Antibody variants against a Moraxella equi PIN domain

The target was a PIN domain from Moraxella equi. Its site was largely helical, with aromatic and aliphatic side chains set among polar and charged ones.

Target sequence: MMASYLLDTHTLLWWWVCPSSLSANARAQIANKDNQIFISLINLWELGIKYQKGKLPIAQKAVEWFEILAKEDGFVILSTKLIHARTASSYQQAHSDPFDRMLVAQAECERLILSRPYQTLLTKQKTILVQCKL

Starting antibody Fv: VH: QVQLVQSGAEVKKPGASVKVSCKASGYTDTNYDMHWVRQAPGQGLEWMGYISILFGTTEYNQKFKDRVTMTRDTSTSTVYMELSSLRSEDTAVYYCARVDPESFGLQYWGQGTLVTVSS VL: DVVMTQSPLSLPVTLGQPASISCRSSQSLEDYRPFNYLHWFQQRPGQSPRRLIYKTSNRSSGVPDRFSGSGSGTDFTLKISRVEAEDVGVYYCSQANFMHPTFGGGTKVEIK

Folding the sequences together gives this model.
């Protein structure tokens, strides 16, 4: 059975630069050709702002090569739509982190399973997170 | 498509510095790295390092770390490689090169810049 | 750093005969994809290097089908099925351009 995942930025970064740091389960789900893997322009933006400023210098490569790395892995890059932004703005109790809010909104609107290091946002019957051991 | 045009040949004395330019044309700045590779006469290819066009950050081969500086001028789509404290063994052709995003190889090479270091 | 070792260093060949060049890496290139790929370059006398084969076995545009690449792990091979006069030059293997590309020492192909 095919599952459709949206990777959070942390999972995507480790997949591209240090996949051995992901759990065996996360690697297996992302590598499974029967699964559709989506990534987001929000991931790109977060990498450029949060991770490259000396905390994870290797994130620079992920930003620079975002489109080519996605193509090599067969990942689908999600554009940002008006409904994603509108939905993200409507969450009352959601994370203060605007990147997480947008990723959750995209997963909800596009009916994708959002991957995370831990489960922090689920709608009750719509989104199931991929656990990452990091 | 992308063309890389380098500055002309240089003759330098030992102890001097040389600064080679590489201008990208036929392409808007795409934020891909620019690599520098040199080739001494009769010898193979030696990677010197790269500069990130987007961030301006560099990675150098440890052999050259103390003598090489790479910089960029985004307004002119030009990168520079400066090698200081020149020695006769630095006599080489210096190439700039970029990756082809479709295939991950160093597809685009400049024409090369001969730097001769002689007394 | 990944050390690339080529053999032979010099390869005199007769026109029309096959040629084979070996490249060995000091560590497996399969462990760091997509960042770590094996490429082959050709440098004709007086010219800049030209990428010949990318990702082990894919011919670059305009490369004749007499050139083929194969291998995996640490052992890779470039073959020319029938050497032509224009194939004279030095051939280099190279690993990954993302993580600190390194080159083999080169194999000089010449007609005997």

Binder residues carry H: (heavy chain) or L: (light chain), target residues have no prefix, and numbering is sequential along each chain. All structures and binding effects were computed rather than measured, so however credible, they remain predictions.

In the starting design, the first reference, the heavy chain covered much of the stretch from Q60 to E72, forming salt bridges from H:D33 to K61 and from H:E102 to K71. The light chain reached W16, V17, L69 and E72.

1. H:Y32R + H:T57R replaced a CDR-H1 tyrosine that lay against W65 and a CDR-H2 threonine hydrogen-bonded to Q60. Predicted binding was stronger, and the variant became the reference. H:R32 kept the W65 contact, bonded to the E64 backbone and formed a salt bridge with E67. H:R57 lay along Y51 and Q52 and bonded to the Y51 backbone. The pose shifted, and the salt bridges to K61 and K71 were lost. Arginine's long stem and polar tip probably suited these mixed surfaces, though neither swap was tested alone.

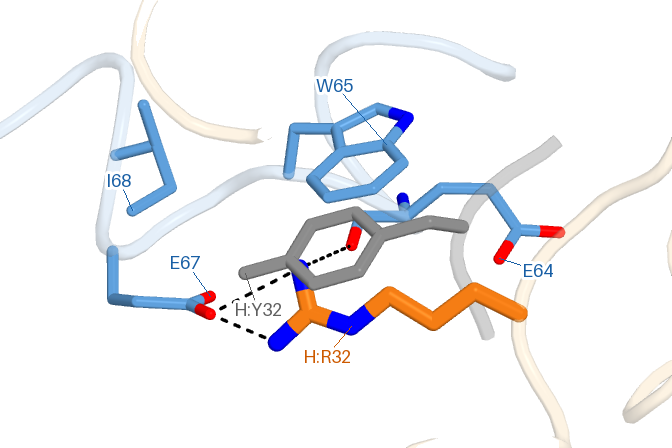
H:Y32R is shown with E64, W65, E67 and I68, with the old side chain gray, the new one orange and target residues blue. Dashes in these pictures mark polar contacts in a single prediction; the discussion ignores those that don't recur across predictions.

2. H:F104R + L:Y37P changed a CDR-H3 ring touching K61, W65, I68 and L69, and a CDR-L1 tyrosine hydrogen-bonded to E72. The modelled interface deteriorated, so the reference stayed. H:R104 formed a salt bridge with E72, while L:P37 made no lasting contact. The new charge pair apparently could not repay the lost packing and hydrogen bond, and proline may also have strained its loop.

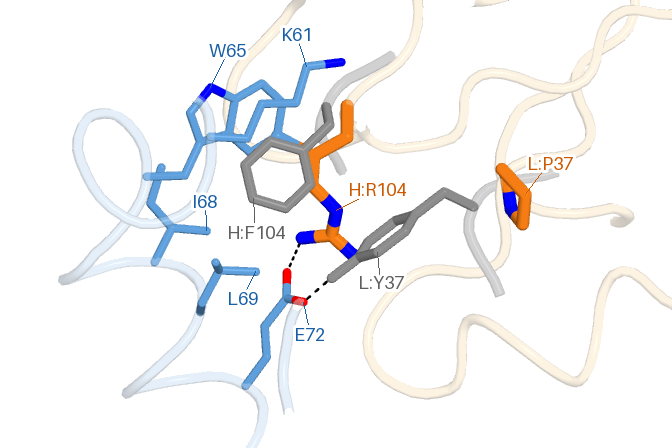
H:F104R + L:Y37P is shown with K61, W65, I68, L69 and E72.

3. L:Y32F + L:F98W altered a CDR-L1 tyrosine resting on W15 and a CDR-L3 phenylalanine that only grazed K61. The pair was predicted to stabilize the complex and was carried forward. L:W98 nestled against W16, V17, K61, A62 and L69, hydrogen-bonded to the I58 backbone, and bonded to K61 through its own backbone. L:F32 now touched L134. The larger indole probably covered a mostly hydrophobic patch that phenylalanine had left open, although its share of the gain was not isolated.

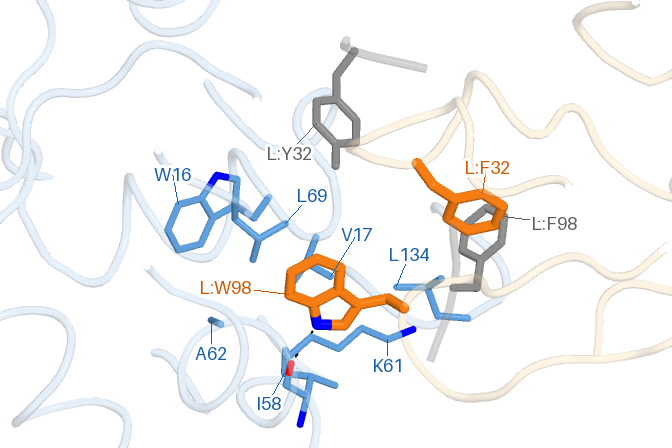
L:F98W + L:Y32F is shown with W16, V17, I58, K61, A62, L69 and L134.

4. H:R57T + H:P101H restored threonine where arginine had engaged Y51 and Q52, and replaced a CDR-H3 proline lying on W65 and I68. Computed binding went down sharply, and the reference was kept. H:T57 hydrogen-bonded to Y51 without arginine's packing, and H:H101 merely brushed E67 and I68. The backbone bond from L:N97 to K61 also disappeared. Reduced packing by both heavy-chain loops was a plausible cause.

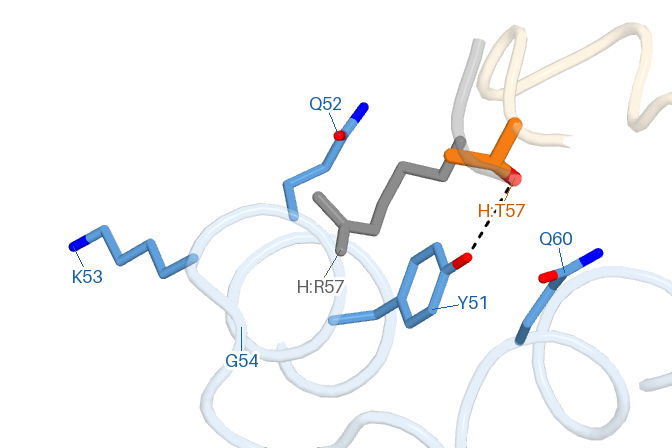
H:R57T is shown with Y51, Q52, K53, G54 and Q60.

5. H:D33N + H:P101M + L:N97W involved an aspartate bonded to Q60 and, through its backbone, to the like-charged E64; the proline on W65 and I68; and an asparagine whose backbone bonded to K61. The combination was predicted to be deleterious and was dropped. H:N33 lost those hydrogen bonds, whereas H:M101 preserved proline's contacts. L:W97 kept its backbone bond and added packing against W16, K61 and L69, but L:R33 lost W16 and L:P34 lost L69. The added bulk may have displaced neighbours from surface they already covered.

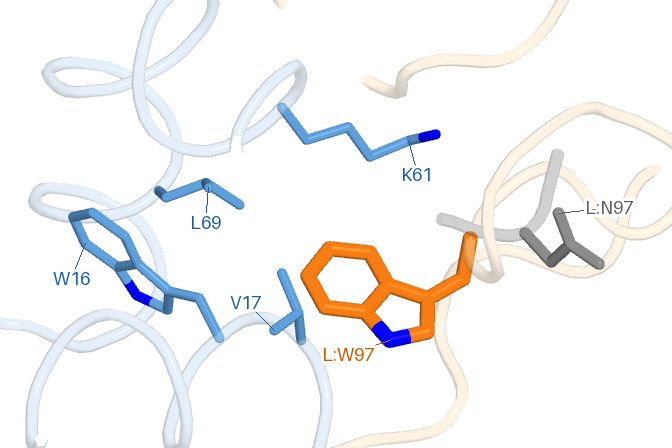
L:N97W is shown with W16, V17, K61 and L69.

6. L:F35Y + L:M99F + L:P101E exchanged a CDR-L3 methionine touching I58 and L134, along with two residues that had no steady target contact in the reference. Computed binding went up, making this the new reference. L:F99 settled against P57 and I58, while L:Y35 and L:E101 remained unengaged. L:W98 lost its hydrogen bonds to I58 and K61, and L:F32 left L134. A flat ring may have fitted the P57 and I58 surface better, but indirect effects of the other swaps could not be excluded.

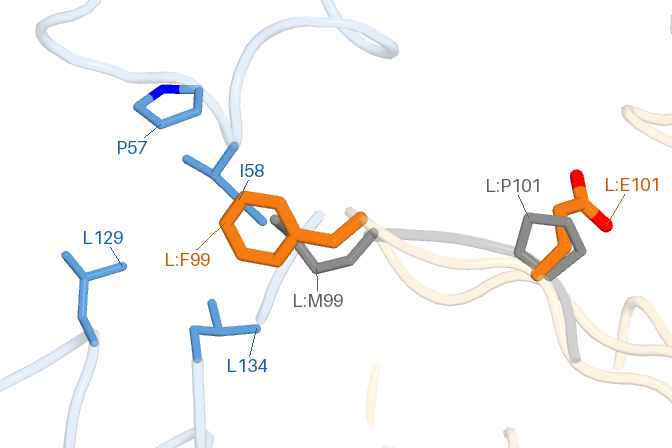
L:M99F + L:P101E is shown with P57, I58, L129 and L134.

7. H:R57T + H:P101K + L:F32N removed the arginine on Y51 and Q52, a proline now only skimming W65 and I68, and a phenylalanine now touching V17. Predicted binding was much weaker, and the reference stood. None of the new residues held a steady contact, and the antibody adopted a different pose. Lost packing on both chains, perhaps with a more flexible CDR-H3, could have accounted for this.

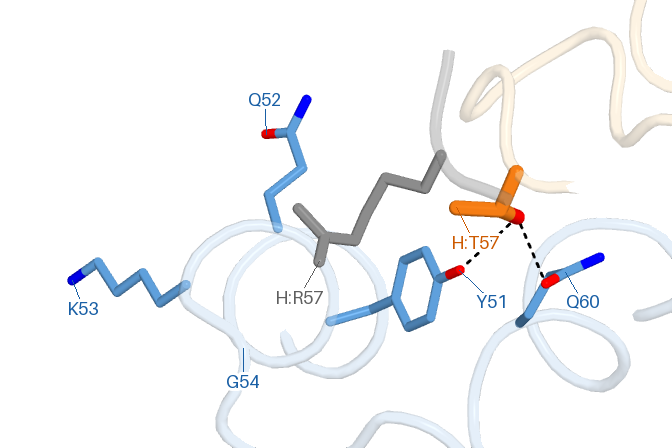
H:R57T is shown beside Y51, Q52, K53, G54 and Q60.

8. H:I53F + L:N97S changed a CDR-H2 isoleucine without lasting target contact and the CDR-L3 asparagine whose backbone bonded to K61. These swaps were predicted to destabilize the complex greatly and were not kept. Neither new residue engaged the target. L:Y35 gained a hydrogen bond to D73, but L:R33 lost its hold on W15 and W16. Since serine offers the same backbone groups, the missing K61 bond suggested a change in loop shape or placement.

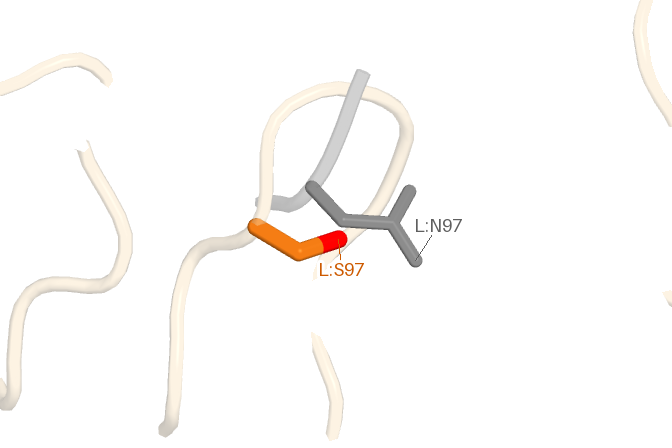
L:N97S is shown, with no target residue near enough to draw.

9. H:R57T + H:P101H repeated the swaps of variant 4 on the current reference, where arginine lay on Y51 and Q52 and proline grazed W65 and I68. The modelled interface deteriorated severely, leaving the reference unchanged. In a shifted pose, H:T57 hydrogen-bonded to Q60 and H:H101 scarcely reached I68. The salt bridge from H:D33 to K61 returned, but seemingly could not offset the lost arginine packing, the H:F55 contact with G48 and the L:R33 backbone bond to W16.

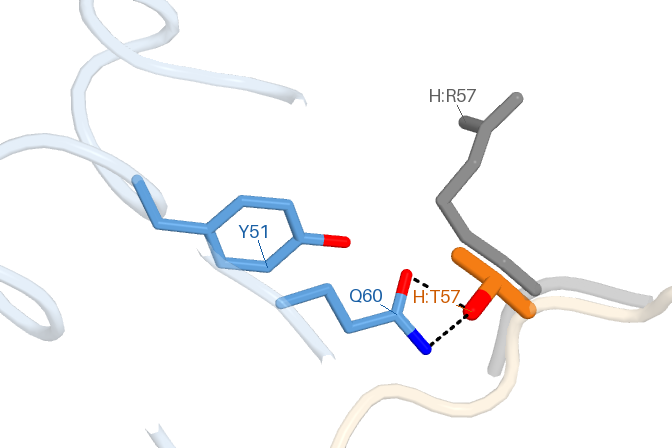
H:R57T is shown with Y51 and Q60, with the old binder superimposed on the new pose.

10. H:F55Y + L:R33I altered a CDR-H2 ring seated against G48, Y51, Q52 and V63, and a CDR-L1 arginine that lay on W15 and W16, paired backbones with W16 and formed a salt bridge with D73. Computed binding fell steeply, and the variant was set aside. H:Y55 retained the same packing partners, but L:I33 only brushed W15 and P19. Losing arginine's reach and charge seemed the likelier cause, although a cost from the added hydroxyl remained possible.

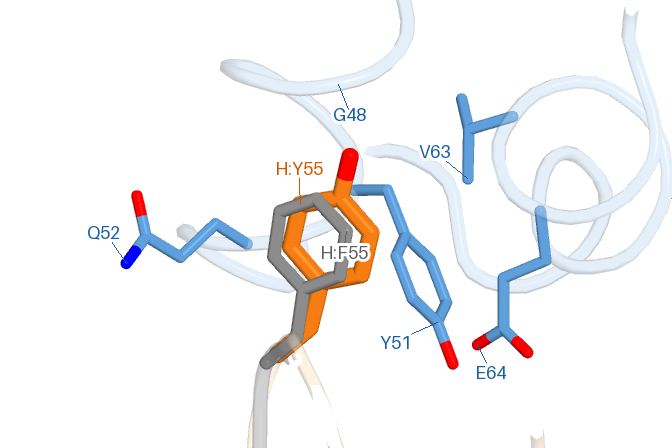
H:F55Y is shown with G48, Y51, Q52, V63 and E64.

11. H:S52G + L:A96G + L:F99S shortened a serine hydrogen-bonded to E64, an alanine just reaching K61, and the phenylalanine on P57 and I58. The set was predicted to be strongly deleterious and was discarded. H:G52 grazed Q60 and E64, L:S99 grazed K61, and L:G96 had no steady contact. The pose shifted and regained the original salt bridges to K61 and K71, which probably made a poor trade for the lost packing and hydrogen bond.

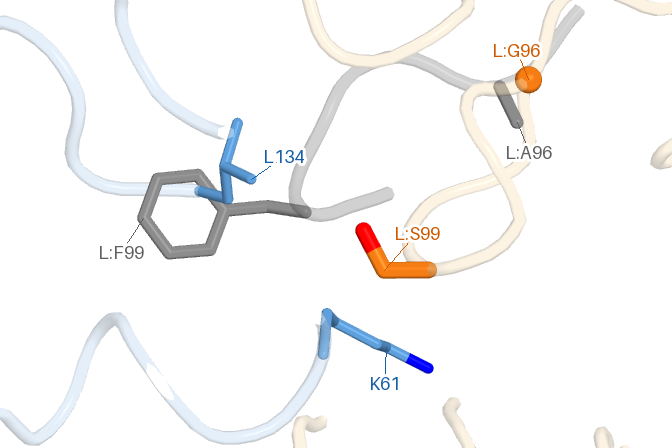
L:F99S + L:A96G is shown with K61 and L134, with the old binder superimposed on the new pose.

12. H:D100Y + L:Y37F replaced a CDR-H3 aspartate at the edge of W65 and the tyrosine that both touched and hydrogen-bonded to E72. Predicted binding was weaker, so the reference remained. Neither new ring made a lasting contact, and nearby L:P34 lost L69 and E72. The tyrosine hydroxyl may have helped tether CDR-L1 to E72, consistent with variant 2, though both variants included another swap.

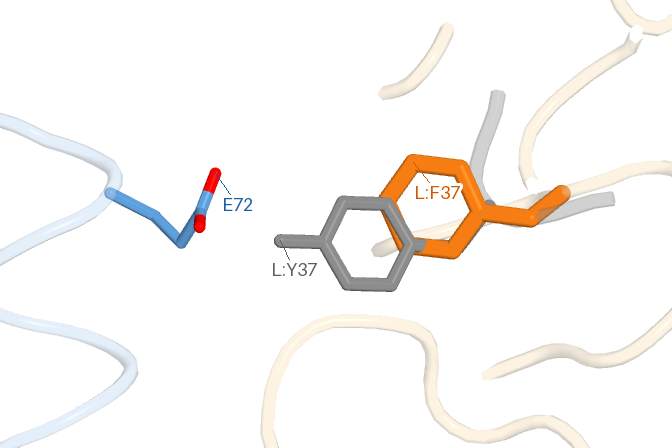
L:Y37F is shown with E72.

13. H:Y50L + L:D31T exchanged a CDR-H2 tyrosine resting on Q60 and a CDR-L1 aspartate lightly touching V17, C18 and P19. Computed binding went down, and neither swap was retained. H:L50 still met Q60, while L:T31 had no steady contact. L:R33 lost its packing and backbone bond with W16, and L:P34 lost L69. The swapped residues' own contacts explained little, but CDR-L1 may have been unsettled.

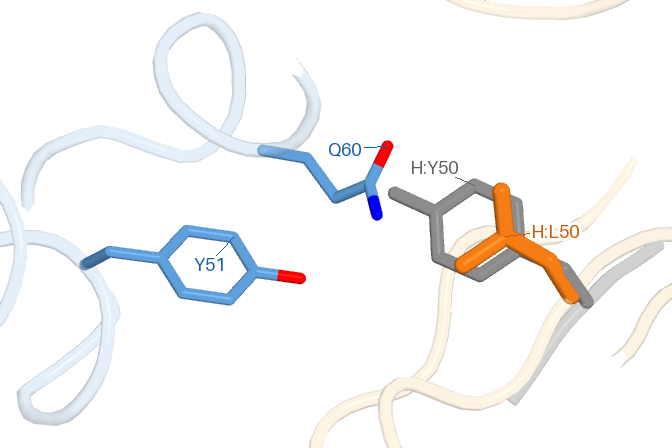
H:Y50L is shown with Y51 and Q60.

14. H:N31S + H:R32S changed adjacent CDR-H1 residues: an asparagine skimming E64 and the arginine that lay on W65 and paired with E67. The variant was predicted to destabilize the complex substantially, and the reference held. Both serines only grazed E64, and L:R33 lost W15 and W16. Serine presumably lacked the length and charge to serve W65 and E67 together.

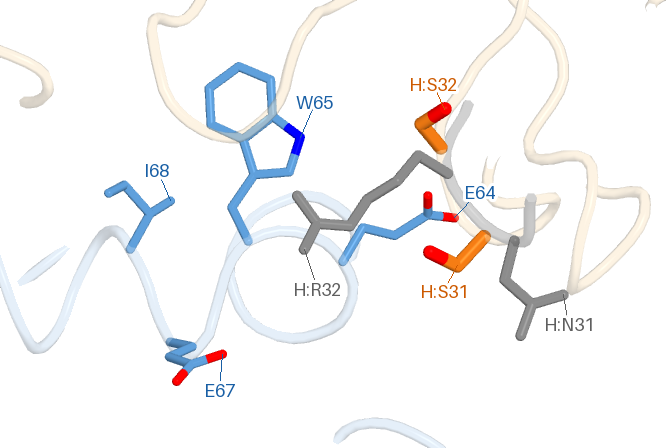
H:R32S + H:N31S is shown with E64, W65, E67 and I68.

The best design overall was variant 6, carrying H:Y32R + H:T57R + L:Y32F + L:F35Y + L:F98W + L:M99F + L:P101E. Its predicted binding was far stronger than that of the start, and its interface was modelled with moderate confidence.

Final sequence: VH: QVQLVQSGAEVKKPGASVKVSCKASGYTDTNRDMHWVRQAPGQGLEWMGYISILFGRTEYNQKFKDRVTMTRDTSTSTVYMELSSLRSEDTAVYYCARVDPESFGLQYWGQGTLVTVSS VL: DVVMTQSPLSLPVTLGQPASISCRSSQSLEDFRPYNYLHWFQQRPGQSPRRLIYKTSNRSSGVPDRFSGSGSGTDFTLKISRVEAEDVGVYYCSQANWFHETFGGGTKVEIK

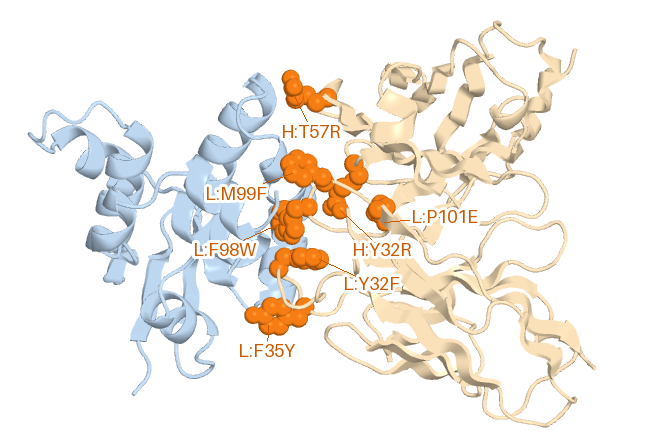
The whole final complex is shown with the target pale blue, the binder pale orange and side chains that differ from the start as orange spheres.

Because swaps always came in groups, preferences at single positions remained inferences. On the heavy chain, the predictions favored long arginines at H:32, spanning W65 and E67, and at H:57, along Y51 and Q52. They also favored keeping phenylalanine at H:55 against G48, Y51, Q52 and V63, a hydrophobic ring at H:104 on W65 and L69, and a small hydrogen-bond donor at H:52 for E64. On the light chain, they favored large aromatics in CDR-L3, with L:W98 across the patch around W16, V17, A62 and L69, and L:F99 on P57 and I58. Polar anchoring came from L:R33 at W16 and D73, L:Y37 and L:K55 at E72, and the L:N97 backbone at K61.

The predictions disfavored shrinking these side chains, trading packing for salt bridges, and combinations that replaced H:P101 or L:N97. Many variants with weaker predicted binding also loosened the hold of L:R33 on W16, making that contact worth checking even after distant swaps.